# Tuning a minibinder against ubiquitin-conjugating enzyme E2 C

Target, ubiquitin-conjugating enzyme E2 C: MASQNRDPAAASVAAVRKGAEPCGGAARGPVGKRLQQELMILMTSGDKGISAFPESDNLFKWVGTIHGAAGTVYEDLRYKLSLEFPSGYPYNAPTVKFLTPCYHPNVDTQGNICLDILKDKWSALYDVRTILLSIQSLLGEPNIDSPLNTHAAELWKNPTAFKKYLQETYSKQVSSQDP

Starting binder, 66 residues: SRERRFDHMIRIFRRLMDTLLEEMGNDPRARRKFEEYLREVERRRGEIDPDELQEEFKEFVRELLQ

Predicted structure:
Amino acid sequence: MASQNRDPAAASVAAVRKGAEPCGGAARGPVGKRLQQELMILMTSGDKGISAFPESDNLFKWVGTIHGAAGTVYEDLRYKLSLEFPSGYPYNAPTVKFLTPCYHPNVDTQGNICLDILKDKWSALYDVRTILLSIQSLLGEPNIDSPLNTHAAELWKNPTAFKKYLQETYSKQVSSQDP
Amino acid sequence: SRERRFDHMIRIFRRLMDTLLEEMGNDPRARRKFEEYLREVERRRGEIDPDELQEEFKEFVRELLQ
């Protein structure tokens, strides 16, 4: 016995996606509304040392800021990040990269971040606030067992040497590039 | 450009505040506070750092919700 009913939502979604990309109206769909709500959460949460805001009227691209936590080698350092949200957000993870050069075991020279919640441990229940807090925590607690930057992972074992090298590279790279 | 960045921020601020005002039952007192705030921000066009403005807006929203 064949099904006579087709899911109209599935057919409707397919037809809509054949059209042009949304322009100037990125905030109109359910994903845009979700991102507006997340922005409100960030504006009201009071979390210290993290913030983010849309780069333009396109809510699918944000710039985040993370301050290194007190008591870590990153204390007093500030990093900007890009967050790019796919059309399947929140079921698909956003792409998050450092814009400010970041010397860290789990960050590469292109700003890519090795963090499980951005990949195979992503959950639709996570949000921008969770992402930024997790990256802030990662700065002070790297996963040295699977590094993207083996030099940084090895140097991490000597915190005094790590901090010295970090401060030197941050001063040189950030002052010459100011994203 | 920085001018375009500022304009985008103002548009996003308005969208966020429209959503917030709707959730608060469209309180006219809150609307007036928002409009007064945006006028003050506009007076500082070209003088305020965008990152500073973002932090300032967070504090404004927090106070508005009290």
């Amino acid at each position: 016995m064949a099904s006579q009913n087709r899911d109209p939502a599935a057919a409707s979604v397919a037809a809509v996606r054949k059209g042009a990309e949304p322009c100037g109206g990125a905030a109109r769909g359910p994903v845009g509304k979700r991102l507006q709500q997340e922005l409100m959460i960030l504006m009201t949460s009071g979390d210290k040392g993290i913030s983010a805001f849309p780069e333009s009227d396109n809510l699918f691209k944000w710039v985040g800021t993370i301050h290194g936590a007190a008591g870590t080698v990153y204390e007093d350092l500030r990093y900007k990040l890009s967050l790019e949200f796919p059309s399947g957000y929140p079921y698909n993870a956003p792409t998050v990269k450092f814009l400010t050069p970041c010397y860290h075991p789990n960050v590469d020279t292109q700003g890519n971040i090795c963090l499980d919640i951005l990949k195979d441990k992503w959950s639709a229940l996570y949000d921008v606030r969770t992402i930024l807090l997790s990256i802030q925590s990662l700065l002070g607690e790297p996963n040295i067992d699977s590094p993207l930057n083996t030099h940084a992972a090895e140097l991490w074992k000597n915190p005094t040497a790590f901090k010295k090298y970090l401060q030197e590279t941050y001063s040189k790279q950030v002052s010459s590039q100011d994203p | 450009s920085r001018e375009r960045r500022f304009d985008h921020m103002i548009r996003i601020f308005r969208r966020l505040m429209d959503t917030l005002l709707e959730e608060m039952g469209n309180d006219p007192r809150a609307r007036r506070k928002f409009e007064e705030y945006l006028r003050e921000v506009e007076r500082r066009r070209g003088e305020i750092d965008p990152d500073e403005l973002q932090e300032e807006f967070k504090e404004f929203v927090r106070e508005l919700l009290q």

The target site spans a helix bearing Leu39, Met40, Met43 and Thr44, strands bearing Ser51, Phe53, Val63, Thr65, His67, Arg78 and Lys80, and nearby loops. All structures and binding effects here come from computation, and none is measured.

Each candidate is compared with the baseline, the best design so far. The first baseline is the starting binder, which cannot be placed reliably on the target. Residues below are the binder's unless identified as the target's.

## I12G and L20F

Q: What follows from I12G and L20F, both in helix 1?

A: Computed binding stays about level, so the baseline stands. Removing one side chain and making another aromatic leaves the placement uncertain.

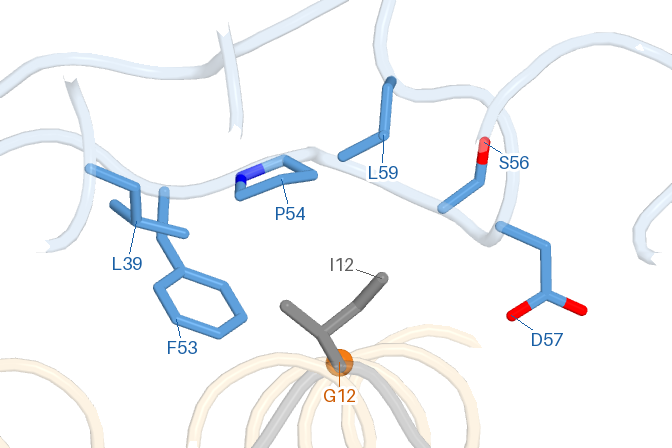
I12G is shown with the old side chain in gray, the new residue in orange, and target residues including Leu39 and Phe53 in blue. The close-ups each come from a single predicted structure, whose polar contacts are dashed; some don't hold up in repeat predictions, and the text doesn't count them.

## H8N and V61K

Q: How does H8N in helix 1 fare with V61K in helix 3?

A: Computed binding goes down. An imidazole becomes an amide and a nonpolar position gains charge, but no dependable contacts explain the loss.

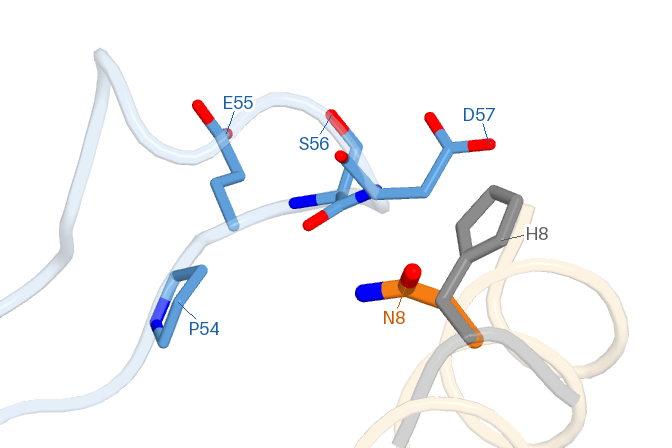
H8N is shown with target Pro54, Glu55, Ser56 and Asp57.

## R15V and L16I

Q: What do R15V and L16I do in helix 1?

A: They bring computed binding down. Adjacent beta-branched residues may suit a helix poorly, though neither design has a reliable placement to examine.

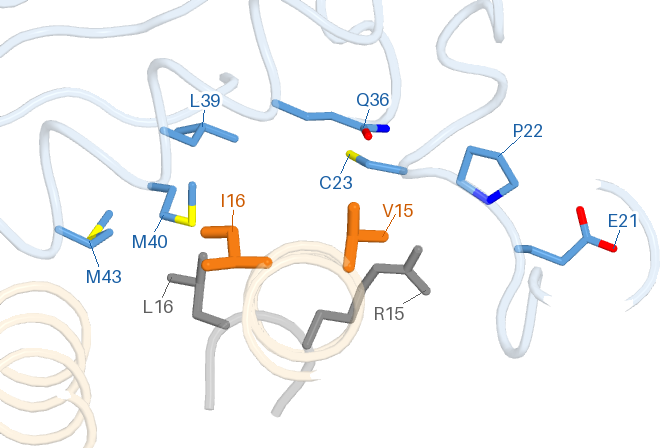
L16I and R15V appear with target residues including Gln36, Leu39, Met40 and Met43.

## I12Q and Q54H

Q: What happens with I12Q in helix 1 and Q54H in helix 3?

A: Computed binding falls. Position 12 turns polar and position 54 gains a ring, but their contacts remain unknown.

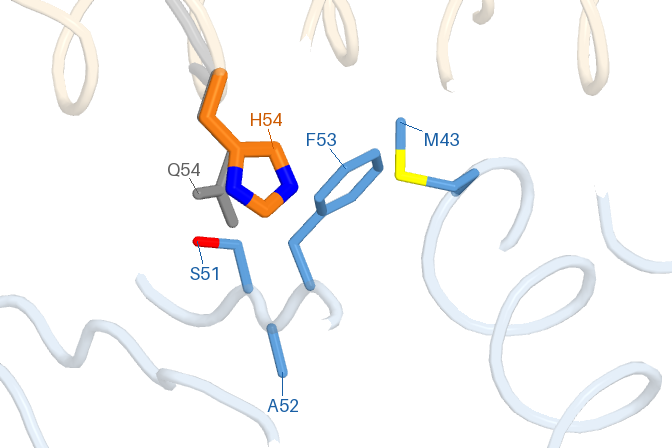
Q54H appears with target Met43, Ser51, Ala52 and Phe53, the old binder overlaid on the new pose.

## I12V and K58E

Q: How does I12V fare with K58E, a charge reversal in helix 3?

A: Computed binding is about unchanged, and neither mutation is kept. Contacts do become discernible: Val12 rests against target Phe53, and Glu58 against target Met43.

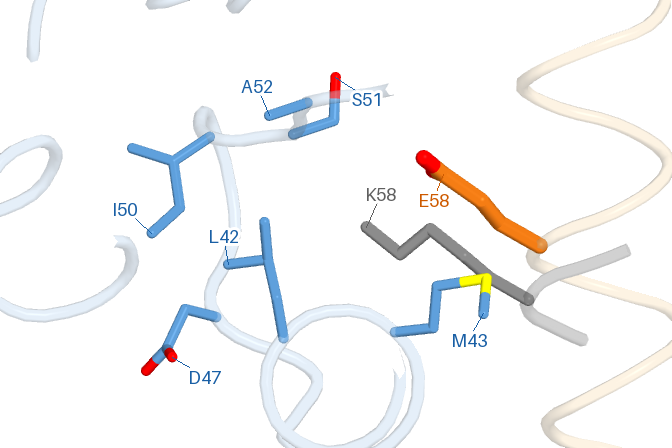
K58E is shown with target residues including Leu42, Met43, Asp47 and Ile50.

## F13L and E55M

Q: What comes of F13L in helix 1 and E55M in helix 3?

A: Computed binding holds roughly steady, and the baseline stays. Trading a ring and a charge for aliphatic side chains leaves the pose unresolved.

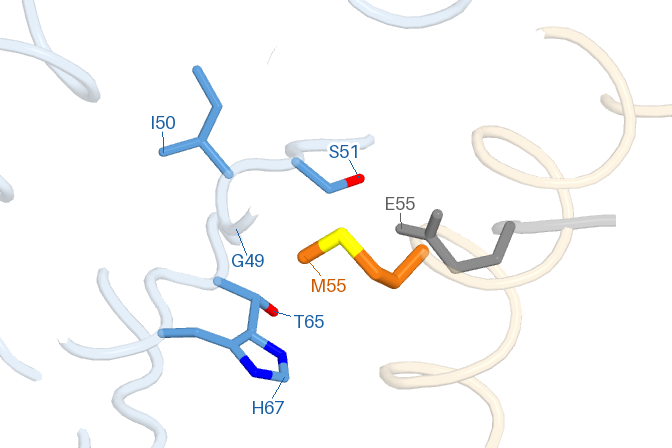
E55M appears with target residues including Ser51, Thr65 and His67.

## E55K and L65R

Q: What if E55K and L65R make helix 3 more positive?

A: Computed binding hardly moves. The candidate has no settled placement, and the starting binder remains the baseline.

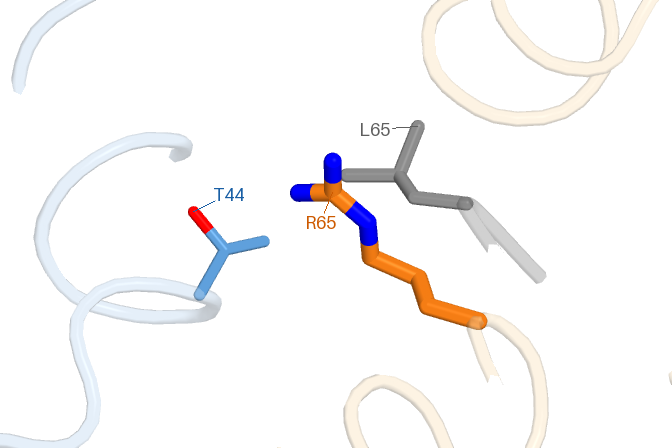
L65R is shown with target Thr44.

## M9N and I12V

Q: What results from M9N and I12V, a turn apart in helix 1?

A: Computed binding goes up, making this candidate the baseline. A defined pose emerges, with Val12 against target Phe53 and Asn9 grazing the same ring. Smaller side chains may let the helix settle there. Valine brings no gain alongside K58E, however, so the credit stays with the pair.

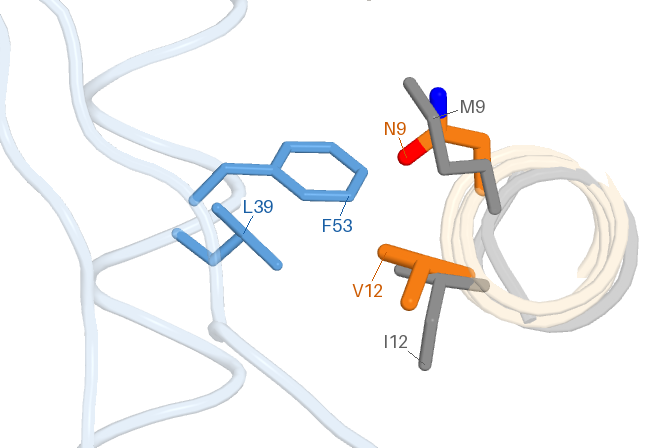
I12V and M9N appear with target Leu39 and Phe53, the old binder overlaid on the new pose.

## R11K and Q54E

Q: How does this baseline respond to R11K in helix 1 and Q54E in helix 3?

A: Computed binding goes down sharply. In the baseline, Arg11 forms a salt bridge with target Asp57 and Gln54 lies against target Phe53; the candidate has no reliable pose. Lysine's shorter reach or a new charge beside the ring could be responsible.

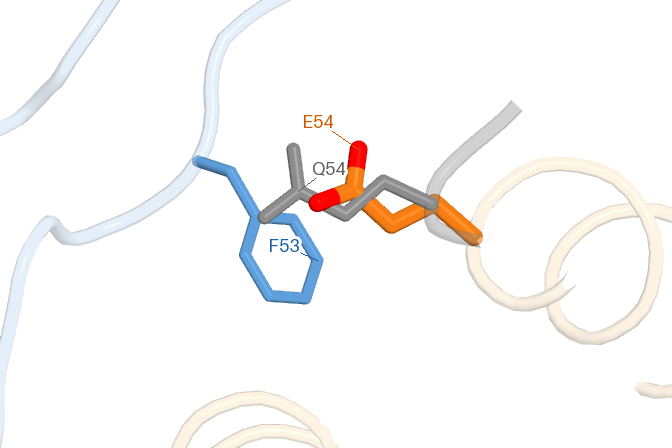
Q54E is shown with target Phe53.

## F57I and K58L

Q: What is the effect of F57I and K58L in helix 3?

A: Computed binding drops steeply. Beforehand, Phe57 brushes target Met43, while Lys58 packs against it and hydrogen-bonds to the backbone of target Ile50. Afterward the placement is uncertain, perhaps partly because leucine's side chain cannot make that bond.

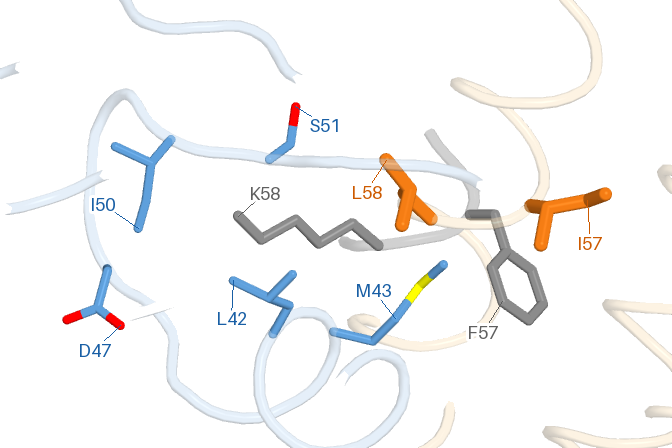
K58L and F57I appear with target residues including Met43 and Ile50.

## R11I and D51Y

Q: What happens when R11I joins D51Y in helix 3?

A: Computed binding goes down. The baseline's Arg11 and Asp51 form salt bridges with target Asp57 and Lys80, respectively. Uncharged replacements can form neither, which may be why the pose becomes unclear.

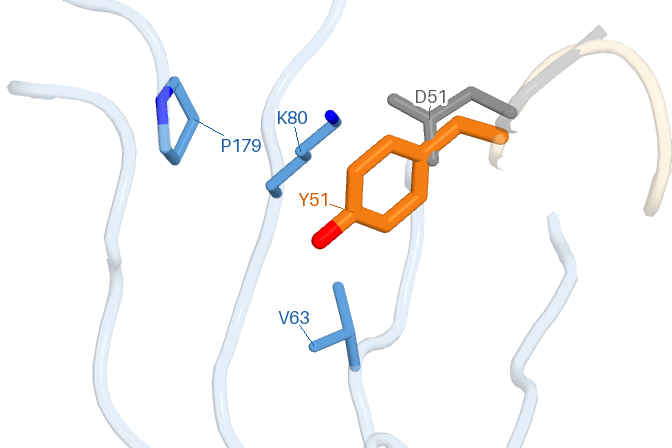
D51Y is shown with target Val63, Lys80 and Pro179.

## R15Y and F57Y

Q: How do two tyrosines, R15Y and F57Y, fare?

A: Computed binding falls a long way. Arg15 has no lasting target contact and Phe57 only skims target Met43, yet the candidate loses its defined placement. These contacts do not explain so large a drop.

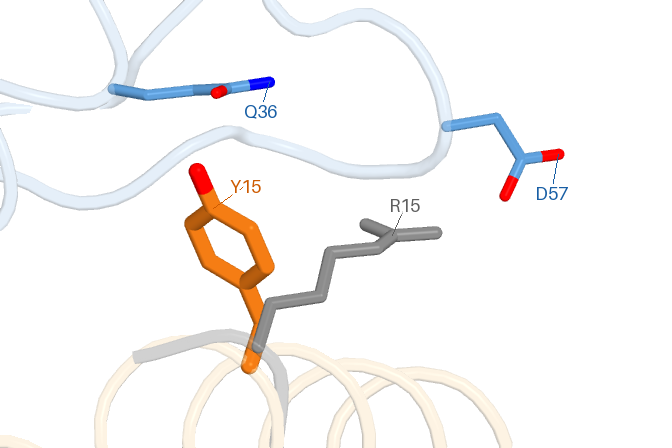
R15Y appears with target Gln36 and Asp57.

## R14Y and L16D

Q: What follows from R14Y and L16D in helix 1?

A: They send computed binding far down. Arg14 has no consistent target partner, but Leu16 nestles against target Leu39 and Met40. Aspartate probably suits that nonpolar patch poorly, although the candidate's pose is uncertain and L16D is not tested alone.

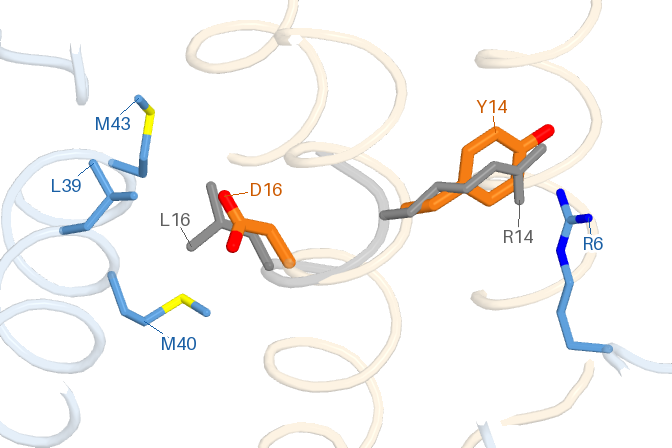
L16D and R14Y appear with target Arg6, Leu39, Met40 and Met43, the candidate overlaid on the earlier pose.

## F13M and E23K

Q: What do F13M and E23K do in helix 1?

A: Computed binding goes up sharply, and both mutations enter the baseline. Met13 contacts target Phe53 as Phe13 does, while position 23 has no steady contact in either form. The binder shifts, bringing Asn9, Leu20 and Asp51 against target Phe53, Thr44 and Lys80, respectively, and Glu55 loses its hydrogen bond to target Ser51. Flexible methionine may permit a closer fit, but the charge reversal could also contribute.

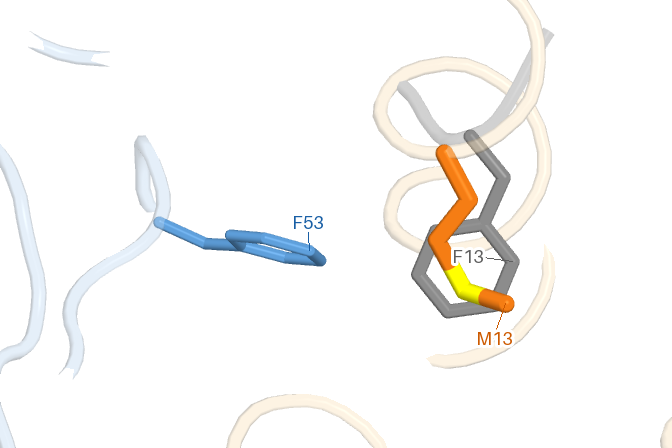
F13M is shown with target Phe53.

## L20M and E22Y

Q: How do L20M and E22Y fare in the same helix?

A: Computed binding goes down steeply. Met20 keeps leucine's contact with target Thr44 and adds target Met40, while position 22 stays unengaged. Lys58 gains packing against target Ile50, but hydrogen bonds disappear from His8 to target Asp57 and from Gln54 to target Ser51. Those losses may outweigh the added packing.

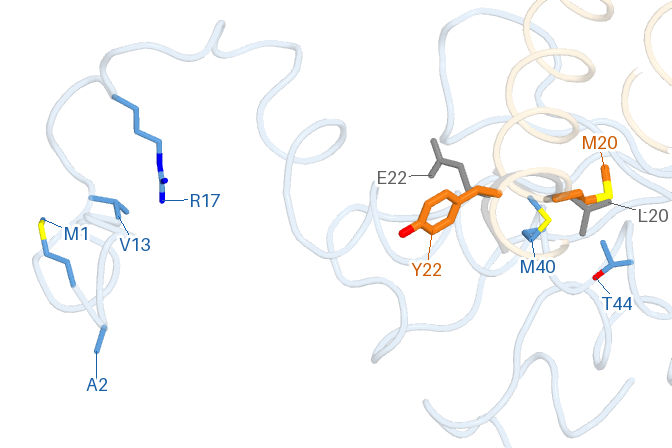
L20M and E22Y appear with target residues including Met40 and Thr44.

## D49E and D51E

Q: What comes of lengthening two acids, with D49E in a loop and D51E in helix 3?

A: Computed binding goes up, and this candidate becomes the baseline. Position 49 gives up a faint contact with target Arg78. Position 51 loses its salt bridge to target Lys80 but still packs there, and now reaches target Val63 and Thr65. Glu55 gains a hydrogen bond to target Thr65.

Broader contact with the strands may offset losses elsewhere: His8 no longer bonds to target Asp57, and Gln54 loses its packing and backbone bond with target Ser51.

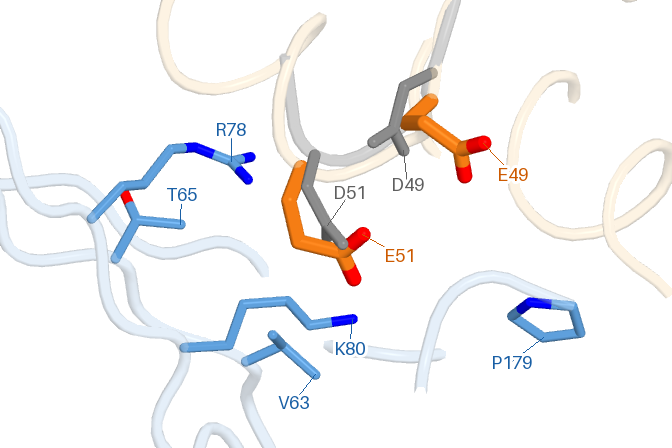
D51E and D49E appear with target residues including Val63, Thr65, Arg78 and Lys80.

## R15M and E35R

Q: What results from R15M in helix 1 and E35R in helix 2?

A: Computed binding drops heavily. Unlike arginine, Met15 settles against target Gln36, while position 35 remains without a target partner. His8 gains contacts with target Glu55 and Asp57, but Met13, Leu16 and Leu20 lose their packing against target Phe53, Met43 and Thr44, respectively. The lost packing plausibly matters more.

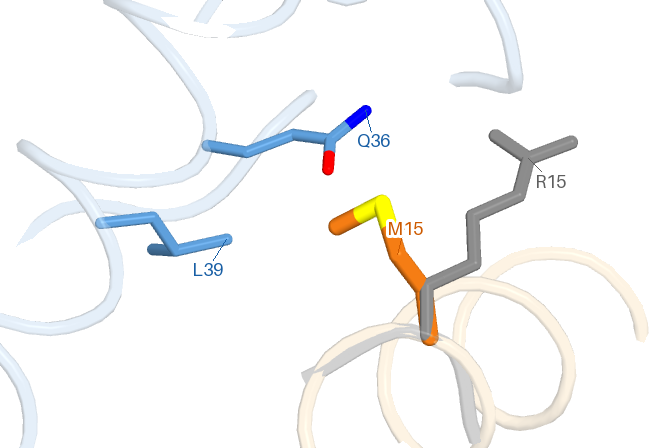
R15M appears with target Gln36 and Leu39, the old binder overlaid on the new pose.

## Y37F and V61L

Q: What happens with Y37F in helix 2 and V61L in helix 3?

A: Computed binding goes far down. Position 37 has no steady target contact either way. Leu61 keeps valine's contact with target Thr44 and adds target Met40, but the binder shifts, and Leu16, Thr19 and Leu20 lose contact with target Met43, Met40 and Thr44, respectively. The larger leucine may displace helix 1, though Y37F could also affect the fold.

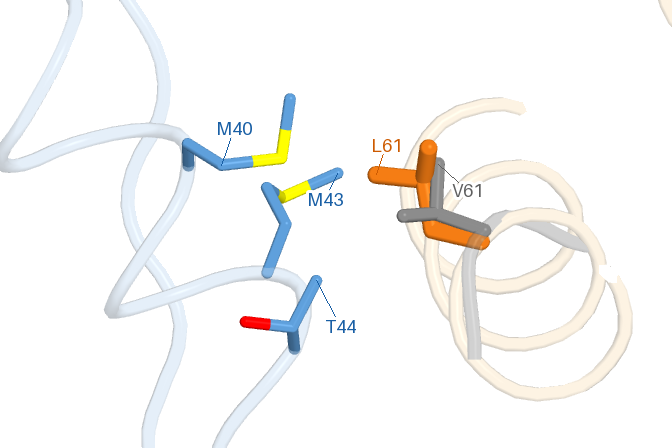
V61L appears with target Met40, Met43 and Thr44, the old binder overlaid on the new pose.

## M9N, I12V, F13M, E23K, D49E and D51E together

The best design carries these six mutations. Its computed binding is far above the starting binder's, and its interface is confidently predicted.

Final sequence: SRERRFDHNIRVMRRLMDTLLEKMGNDPRARRKFEEYLREVERRRGEIEPEELQEEFKEFVRELLQ

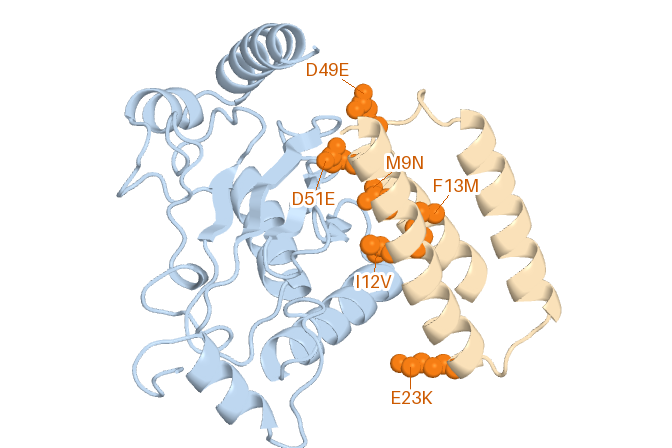
The final complex shows the target in pale blue, the binder in pale orange, and side chains that differ from the start as orange spheres.

## What this target wants

The predictions favor helices 1 and 3 gathering around target Phe53, with compact Asn9 and Val12, flexible Met13, neutral Gln54 and aromatic Phe57. Along the target's helix they favor largely nonpolar packing: Leu16 against target Leu39, Met40 and Met43, Thr19 against target Met40, and Leu20, Val61 and Leu65 against target Thr44.

Polar side chains complete the modelled interface. His8 hydrogen-bonds to the target backbone at Pro54 and Ser56, and Lys58 does so at target Leu42, Asp47 and Ile50. Gln54 bonds to target Ser51 and the backbone of target Val63. Long acids suit the strands, where Glu51 packs against target Val63, Thr65 and Lys80, and Glu55 bonds to target Thr65 and His67 and forms a salt bridge with target Arg78.

Because the mutations come in pairs, single-position rules are inferences. The predictions argue against negative charge at 16 or 54, replacing Phe57, and giving up Lys58's hydrogen bonds for a nonpolar side chain. They also disfavor extra contacts at 15, 20 or 61 that come at the expense of existing packing or hydrogen bonds.